Student: The target is the sulfur carrier protein ThiS from Burkholderiales: MKQITVNGEPRDVAEGTTLAQLVEALGQAPQALATAVNGEFIARDARATVHLAEGDAVFTFQPITGG

The starting binder is a nanobody, numbered sequentially along its chain: QVQLQESGGGLVQAGGSLRLSCAASGSSLSTYDTGWYRQAPGKEREFVAGIFWPGFTYYADSVKGRFTISRDNAKNTVYLQMNSLKPEDTAVYYCAVLREDTGDDDPFGVEYVDYWGQGTQVTVSS

Where do they meet?

Tutor: The structures and outcomes here are all computed, with no experimental measurement behind them. The binder's CDR2 covers a hydrophobic patch around target Phe41, Phe59 and Phe61. CDR3 reaches the target's tail around Ile64 and a charged helical stretch containing Arg44, Asp45 and Arg47.

Student: What does F56L do in CDR2?

Tutor: It scores far below the start. Binder Phe56 rests against target Ala36, Gly39, Phe59 and Phe61, but with leucine no reliable pose emerges. A smaller, branched side chain probably cannot cover the same surface as the flat ring.

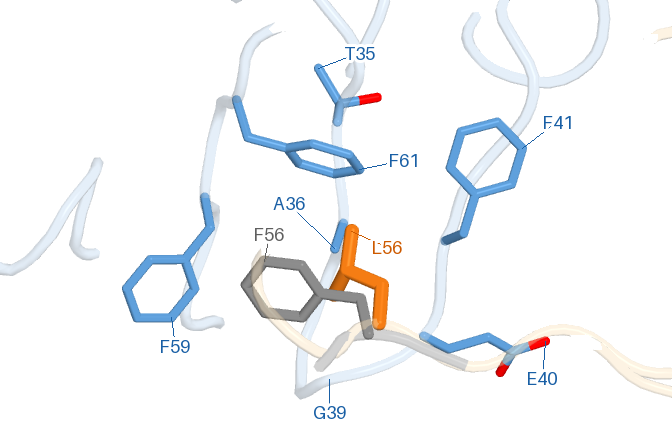
F56L laid onto the earlier pose near target Ala36, Gly39, Phe59 and Phe61, with the old side chain gray, the new one orange and target residues blue. In every panel, a dashed line is a polar contact in that particular model; the discussion ignores those that don't recur across predictions.

Student: And F52V, in the same loop?

Tutor: Predicted affinity falls sharply. Binder Phe52 touches target Phe41 and Phe61, whereas the valine design has no dependable placement. Valine may be too short to reach those rings.

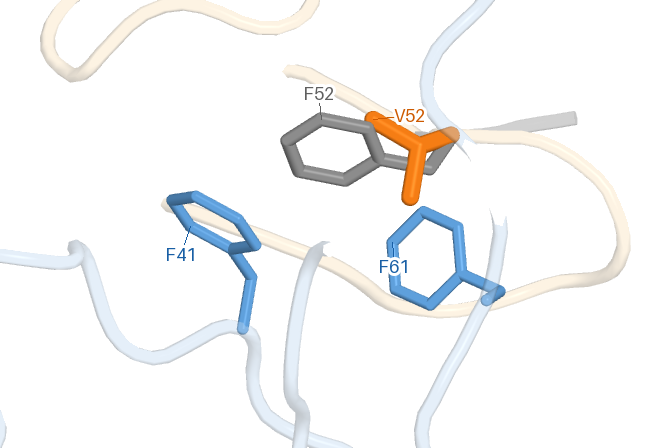
F52V laid onto the earlier pose beside target Phe41 and Phe61.

Student: How about P54L/F56L/D104E?

Tutor: It comes out far behind in the prediction, with its pose uncertain. In the start, binder Pro54 meets target Phe61, while CDR3's Asp104 contacts target Phe41, Ala43 and Arg44 and forms a salt bridge with Arg47. F56L alone already costs heavily, so the other edits cannot be judged.

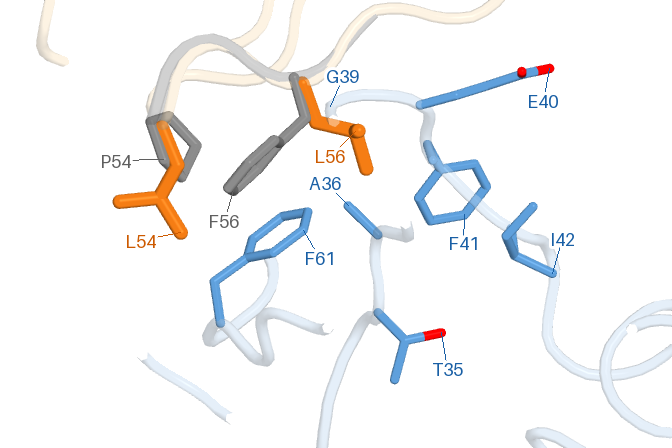
F56L and P54L laid onto the earlier pose near target Ala36, Phe41 and Phe61.

Student: What happens with F52W/L98I?

Tutor: The modelled interaction gets much weaker, and the binder cannot be placed with confidence. Tryptophan may crowd target Phe41 and Phe61. Binder Leu98, in CDR3, has no consistent target contact, but changing it could still disturb the loop.

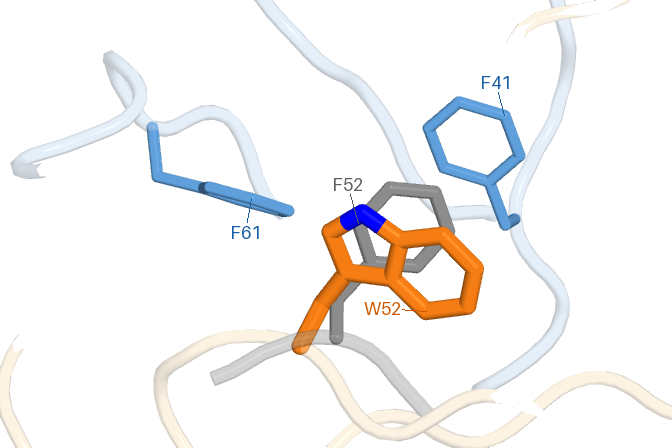
F52W beside target Phe41 and Phe61.

Student: What about E100Q in CDR3?

Tutor: It scores about level with the start, which stays the best design so far. Binder Glu100 lies against target Thr65 and Gly66, while glutamine only grazes Ile64. Binder Asp33 and Thr57 gain contacts with target Ile64 and Gly39. The negative charge seems dispensable.

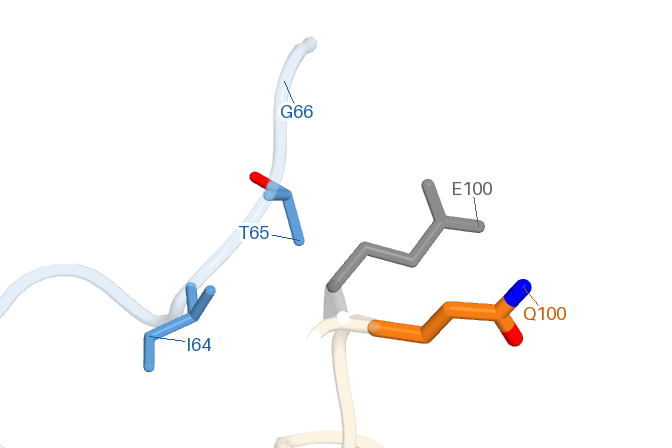
E100Q near target Ile64, Thr65 and Gly66.

Student: And Y58I/D104N?

Tutor: The pair is predicted to diminish binding greatly, leaving no trustworthy pose. It removes the CDR2 tyrosine ring that meets target Phe41 and the charge that pairs with target Arg47. This design cannot separate their effects.

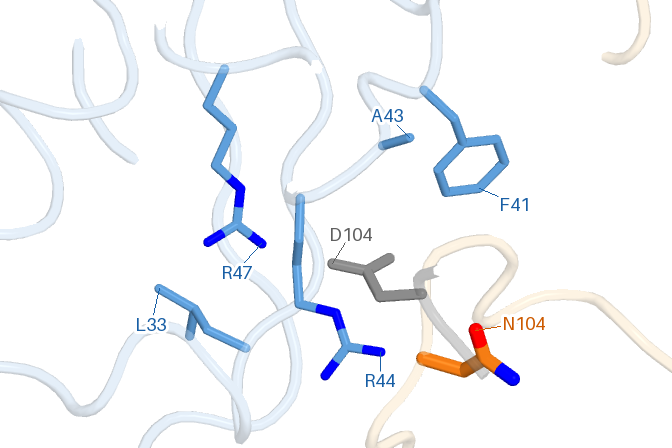
D104N near target Phe41, Ala43, Arg44 and Arg47.

Student: What does D33G do in CDR1?

Tutor: It scores far below the start, and the pose becomes uncertain. Binder Asp33 only brushes target Ile64, so its contacts hardly explain the loss. Perhaps glycine loosens the loop's base.

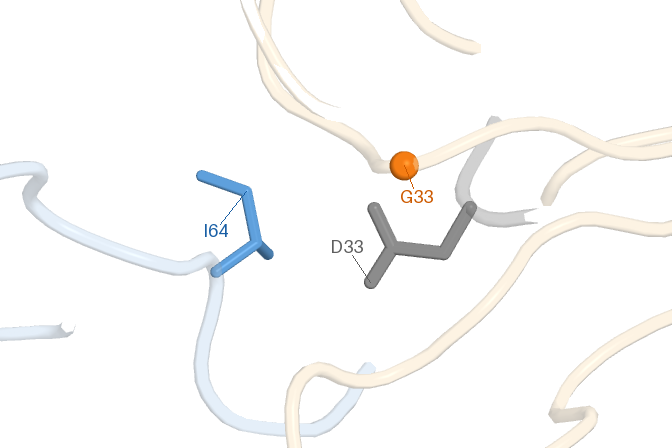
D33G beside target Ile64.

Student: What about G103P in CDR3?

Tutor: Predicted affinity rises, making this the best design so far. Neither residue touches the target consistently; proline restricts the backbone and may hold the loop in a useful shape. Binder Trp53 moves its side-chain contact from target Ile64 to Thr65, and binder Thr57 adds a hydrogen bond to target Gly39. The design gives up binder Asp101's backbone bond to target Ile64 and Asp104's salt bridge to target Arg47.

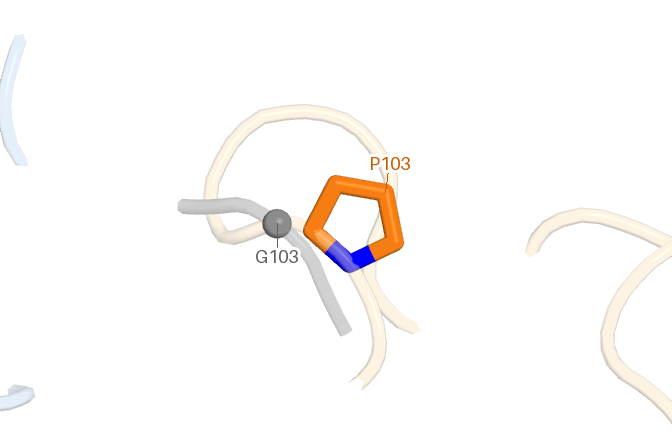
G103P, with no target residue close enough to be drawn.

Student: With Pro103 in place, how does E100G fare?

Tutor: It comes out ahead in the prediction and is carried forward. Here binder Glu100 touches target Gly66 and hydrogen-bonds to the backbone of Gly67, while glycine only skims the tail. However, binder Trp53 returns to target Ile64, and binder Asp101 regains its backbone bond there. Removing the side chain may let the tail settle against these neighbours.

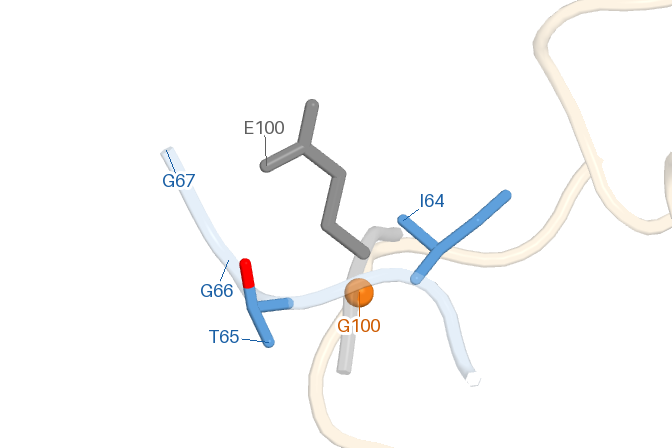
E100G beside the target's tail, Ile64 to Gly67.

Student: What does D33N do on that background?

Tutor: The modelled interaction gets much weaker. Binder Asn33 trades aspartate's faint contact for a hydrogen bond to the backbone of target Pro63, but the pose shifts. Binder Gly100 gains a bond to target Thr65, while binder Thr57 and Asp101 lose bonds to target Gly39 and Ile64. The rearrangement apparently costs more than it returns.

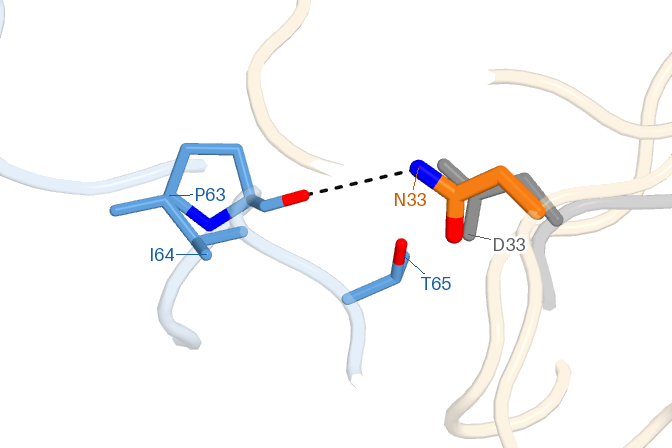
D33N near target Pro63, Ile64 and Thr65.

Student: And R99T/D101E/D105N, all in CDR3?

Tutor: Together they are predicted to boost binding, giving a new best design so far. Binder Thr99 grazes target Ile64, where arginine had no lasting contact, and Glu101 touches the tail lightly, without aspartate's hydrogen bonds. Binder Asn105 removes a negative charge close to target Asp45. Relief of that repulsion is a plausible cause, though no edit is isolated.

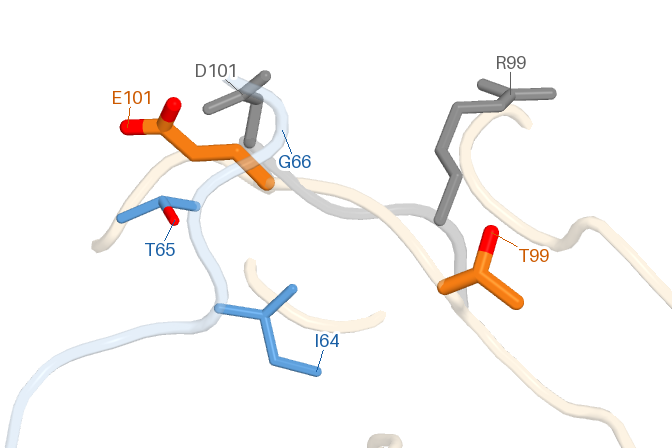
D101E and R99T near target Ile64, Thr65 and Gly66.

Student: How about Y32W/L98F?

Tutor: Predicted affinity falls steeply. Both original residues brush target Ile64; CDR1's new Trp32 stays a light contact, and Phe98 loses touch. Binder Asp104 recovers its salt bridge to target Arg47, but loses its contact with Ala43 and its backbone bond to Arg44. Binder Thr57 also drops a bond to target Gly39. The larger side chains may displace the loops.

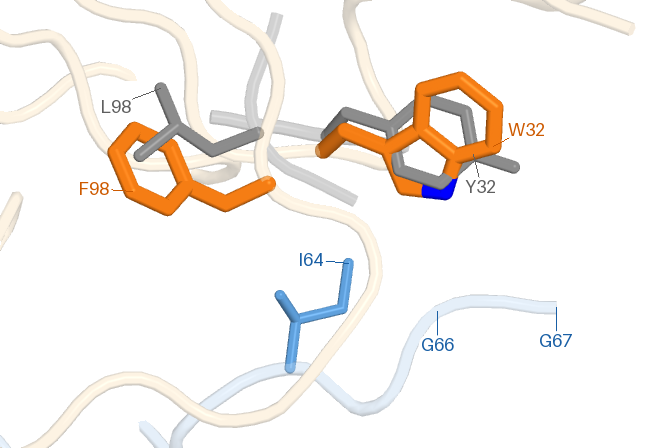
Y32W and L98F near target Ile64, Gly66 and Gly67.

Student: What happens with D33N/D104N?

Tutor: It scores above the best design so far and takes its place. Binder Asn33 again bonds to target Pro63. Asn104 keeps the bond to target Arg44's backbone, though not the Ala43 contact. Binder Asn105 now hydrogen-bonds to target Asp45, and Trp53 also reaches target Thr65. Both edits appeared in earlier designs that scored poorly, so context seems to matter, and neither earns the credit alone.

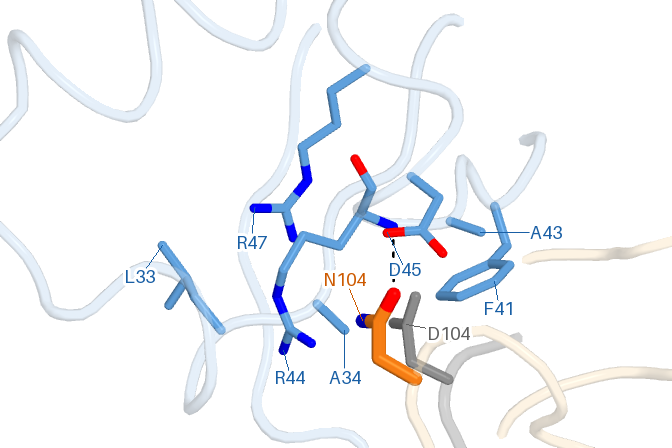
D104N near target Ala43, Arg44, Asp45 and Arg47.

Student: And F56E?

Tutor: This is predicted to diminish binding severely, with no credible pose. Glutamate would bring a charge against target Phe59 and Phe61. As with leucine, losing the ring's broad contact is a likely cost.

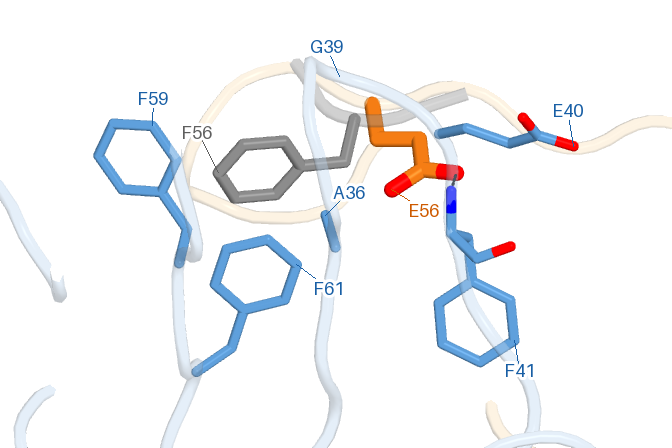
F56E near target Ala36, Gly39, Phe59 and Phe61.

Student: What about T31N/W53M/T57Q?

Tutor: The design comes out far behind in the prediction. CDR1's Asn31 gains a backbone bond to target Gly66, and binder Asn104 one to target Leu33. Binder Gln57 keeps the backbone pairing with target Gly39 and Phe41 but loses threonine's extra bond to Gly39. Binder Met53 lacks tryptophan's bond to target Gln62 and only skims the tail. Losing that large ring may matter most, but the edits are not separated.

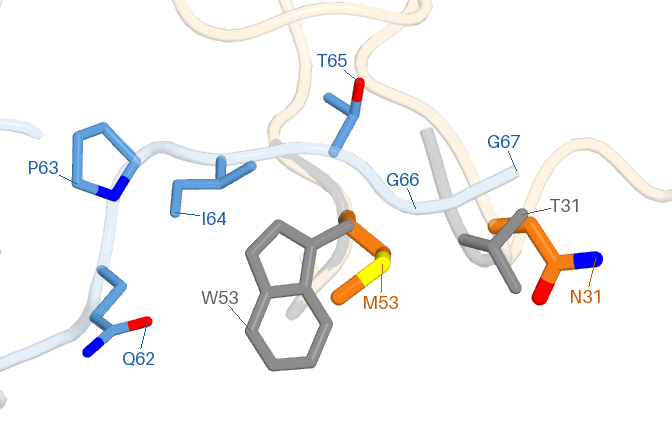
W53M and T31N along the target's tail, Gln62 to Gly67.

Student: How does Y32R/F52Y fare?

Tutor: It scores far below the best design so far, without a settled pose. Arginine adds a charge where binder Tyr32 grazed target Gly67, and Tyr52 brings a hydroxyl toward target Phe41 and Phe61. Either could be responsible.

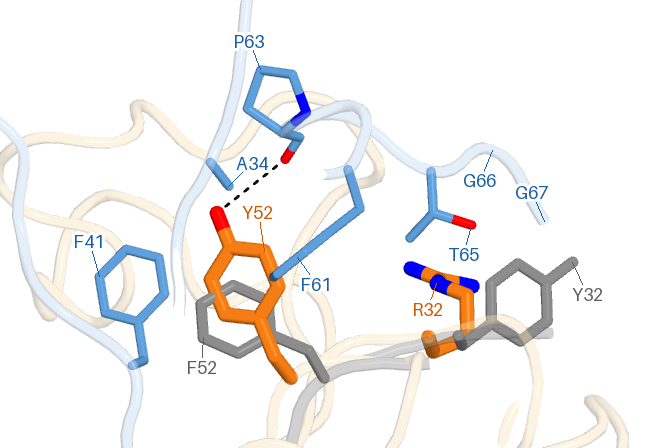
F52Y and Y32R near target Phe41, Phe61 and Gly67.

Student: And N33L/P54S?

Tutor: The modelled interaction gets far weaker, and the placement is unreliable. Leucine's side chain cannot make binder Asn33's hydrogen bond to target Pro63. Serine gives up the rigid, nonpolar ring that binder Pro54 sets against target Phe61. Both losses could contribute.

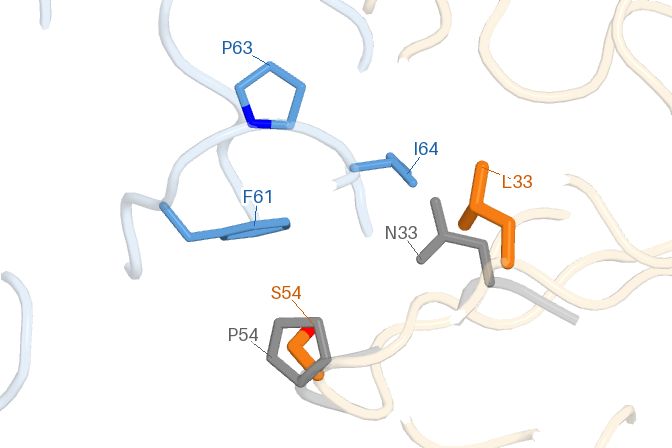
N33L and P54S near target Phe61, Pro63 and Ile64.

Student: Which design is best overall?

Tutor: The one carrying D33N/R99T/E100G/D101E/G103P/D104N/D105N. It comes out far ahead of the start, with a confidently predicted interface: QVQLQESGGGLVQAGGSLRLSCAASGSSLSTYNTGWYRQAPGKEREFVAGIFWPGFTYYADSVKGRFTISRDNAKNTVYLQMNSLKPEDTAVYYCAVLTGETPNNDPFGVEYVDYWGQGTQVTVSS

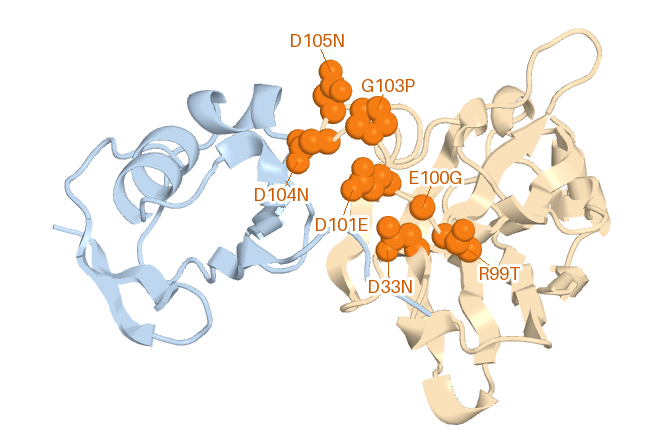
The final complex, with the target pale blue, the binder pale orange and side chains that differ from the start as orange spheres.

Student: So what does this target want from a binder?

Tutor: The predictions favor an intact CDR2 over the target's aromatic patch: binder Phe52, Pro54, Phe56 and Tyr58 for hydrophobic contact, Trp53 against the tail, and Thr57 pairing with the target's backbone. Binder Pro107 adds contact with target Phe41, and framework Lys64 pairs with target Glu40, though neither is varied. The evidence is clearest for phenylalanine at 52 and 56, where single edits are costly.

In CDR3, they favor glycine at 100, proline at 103 and, in combination with other edits, neutral hydrogen-bonding asparagines at 104 and 105, facing target Arg44 and Asp45. Asparagine at binder position 33 suits the target's backbone, but appears only in the favored design once CDR3 has changed further.

They argue against shrinking or charging CDR2's aromatic residues and against glycine at 33, and more tentatively against extra bulk at 32 and 98 or a negative charge beside target Asp45. A new hydrogen bond or salt bridge is no guarantee of better predicted binding if other contacts slip.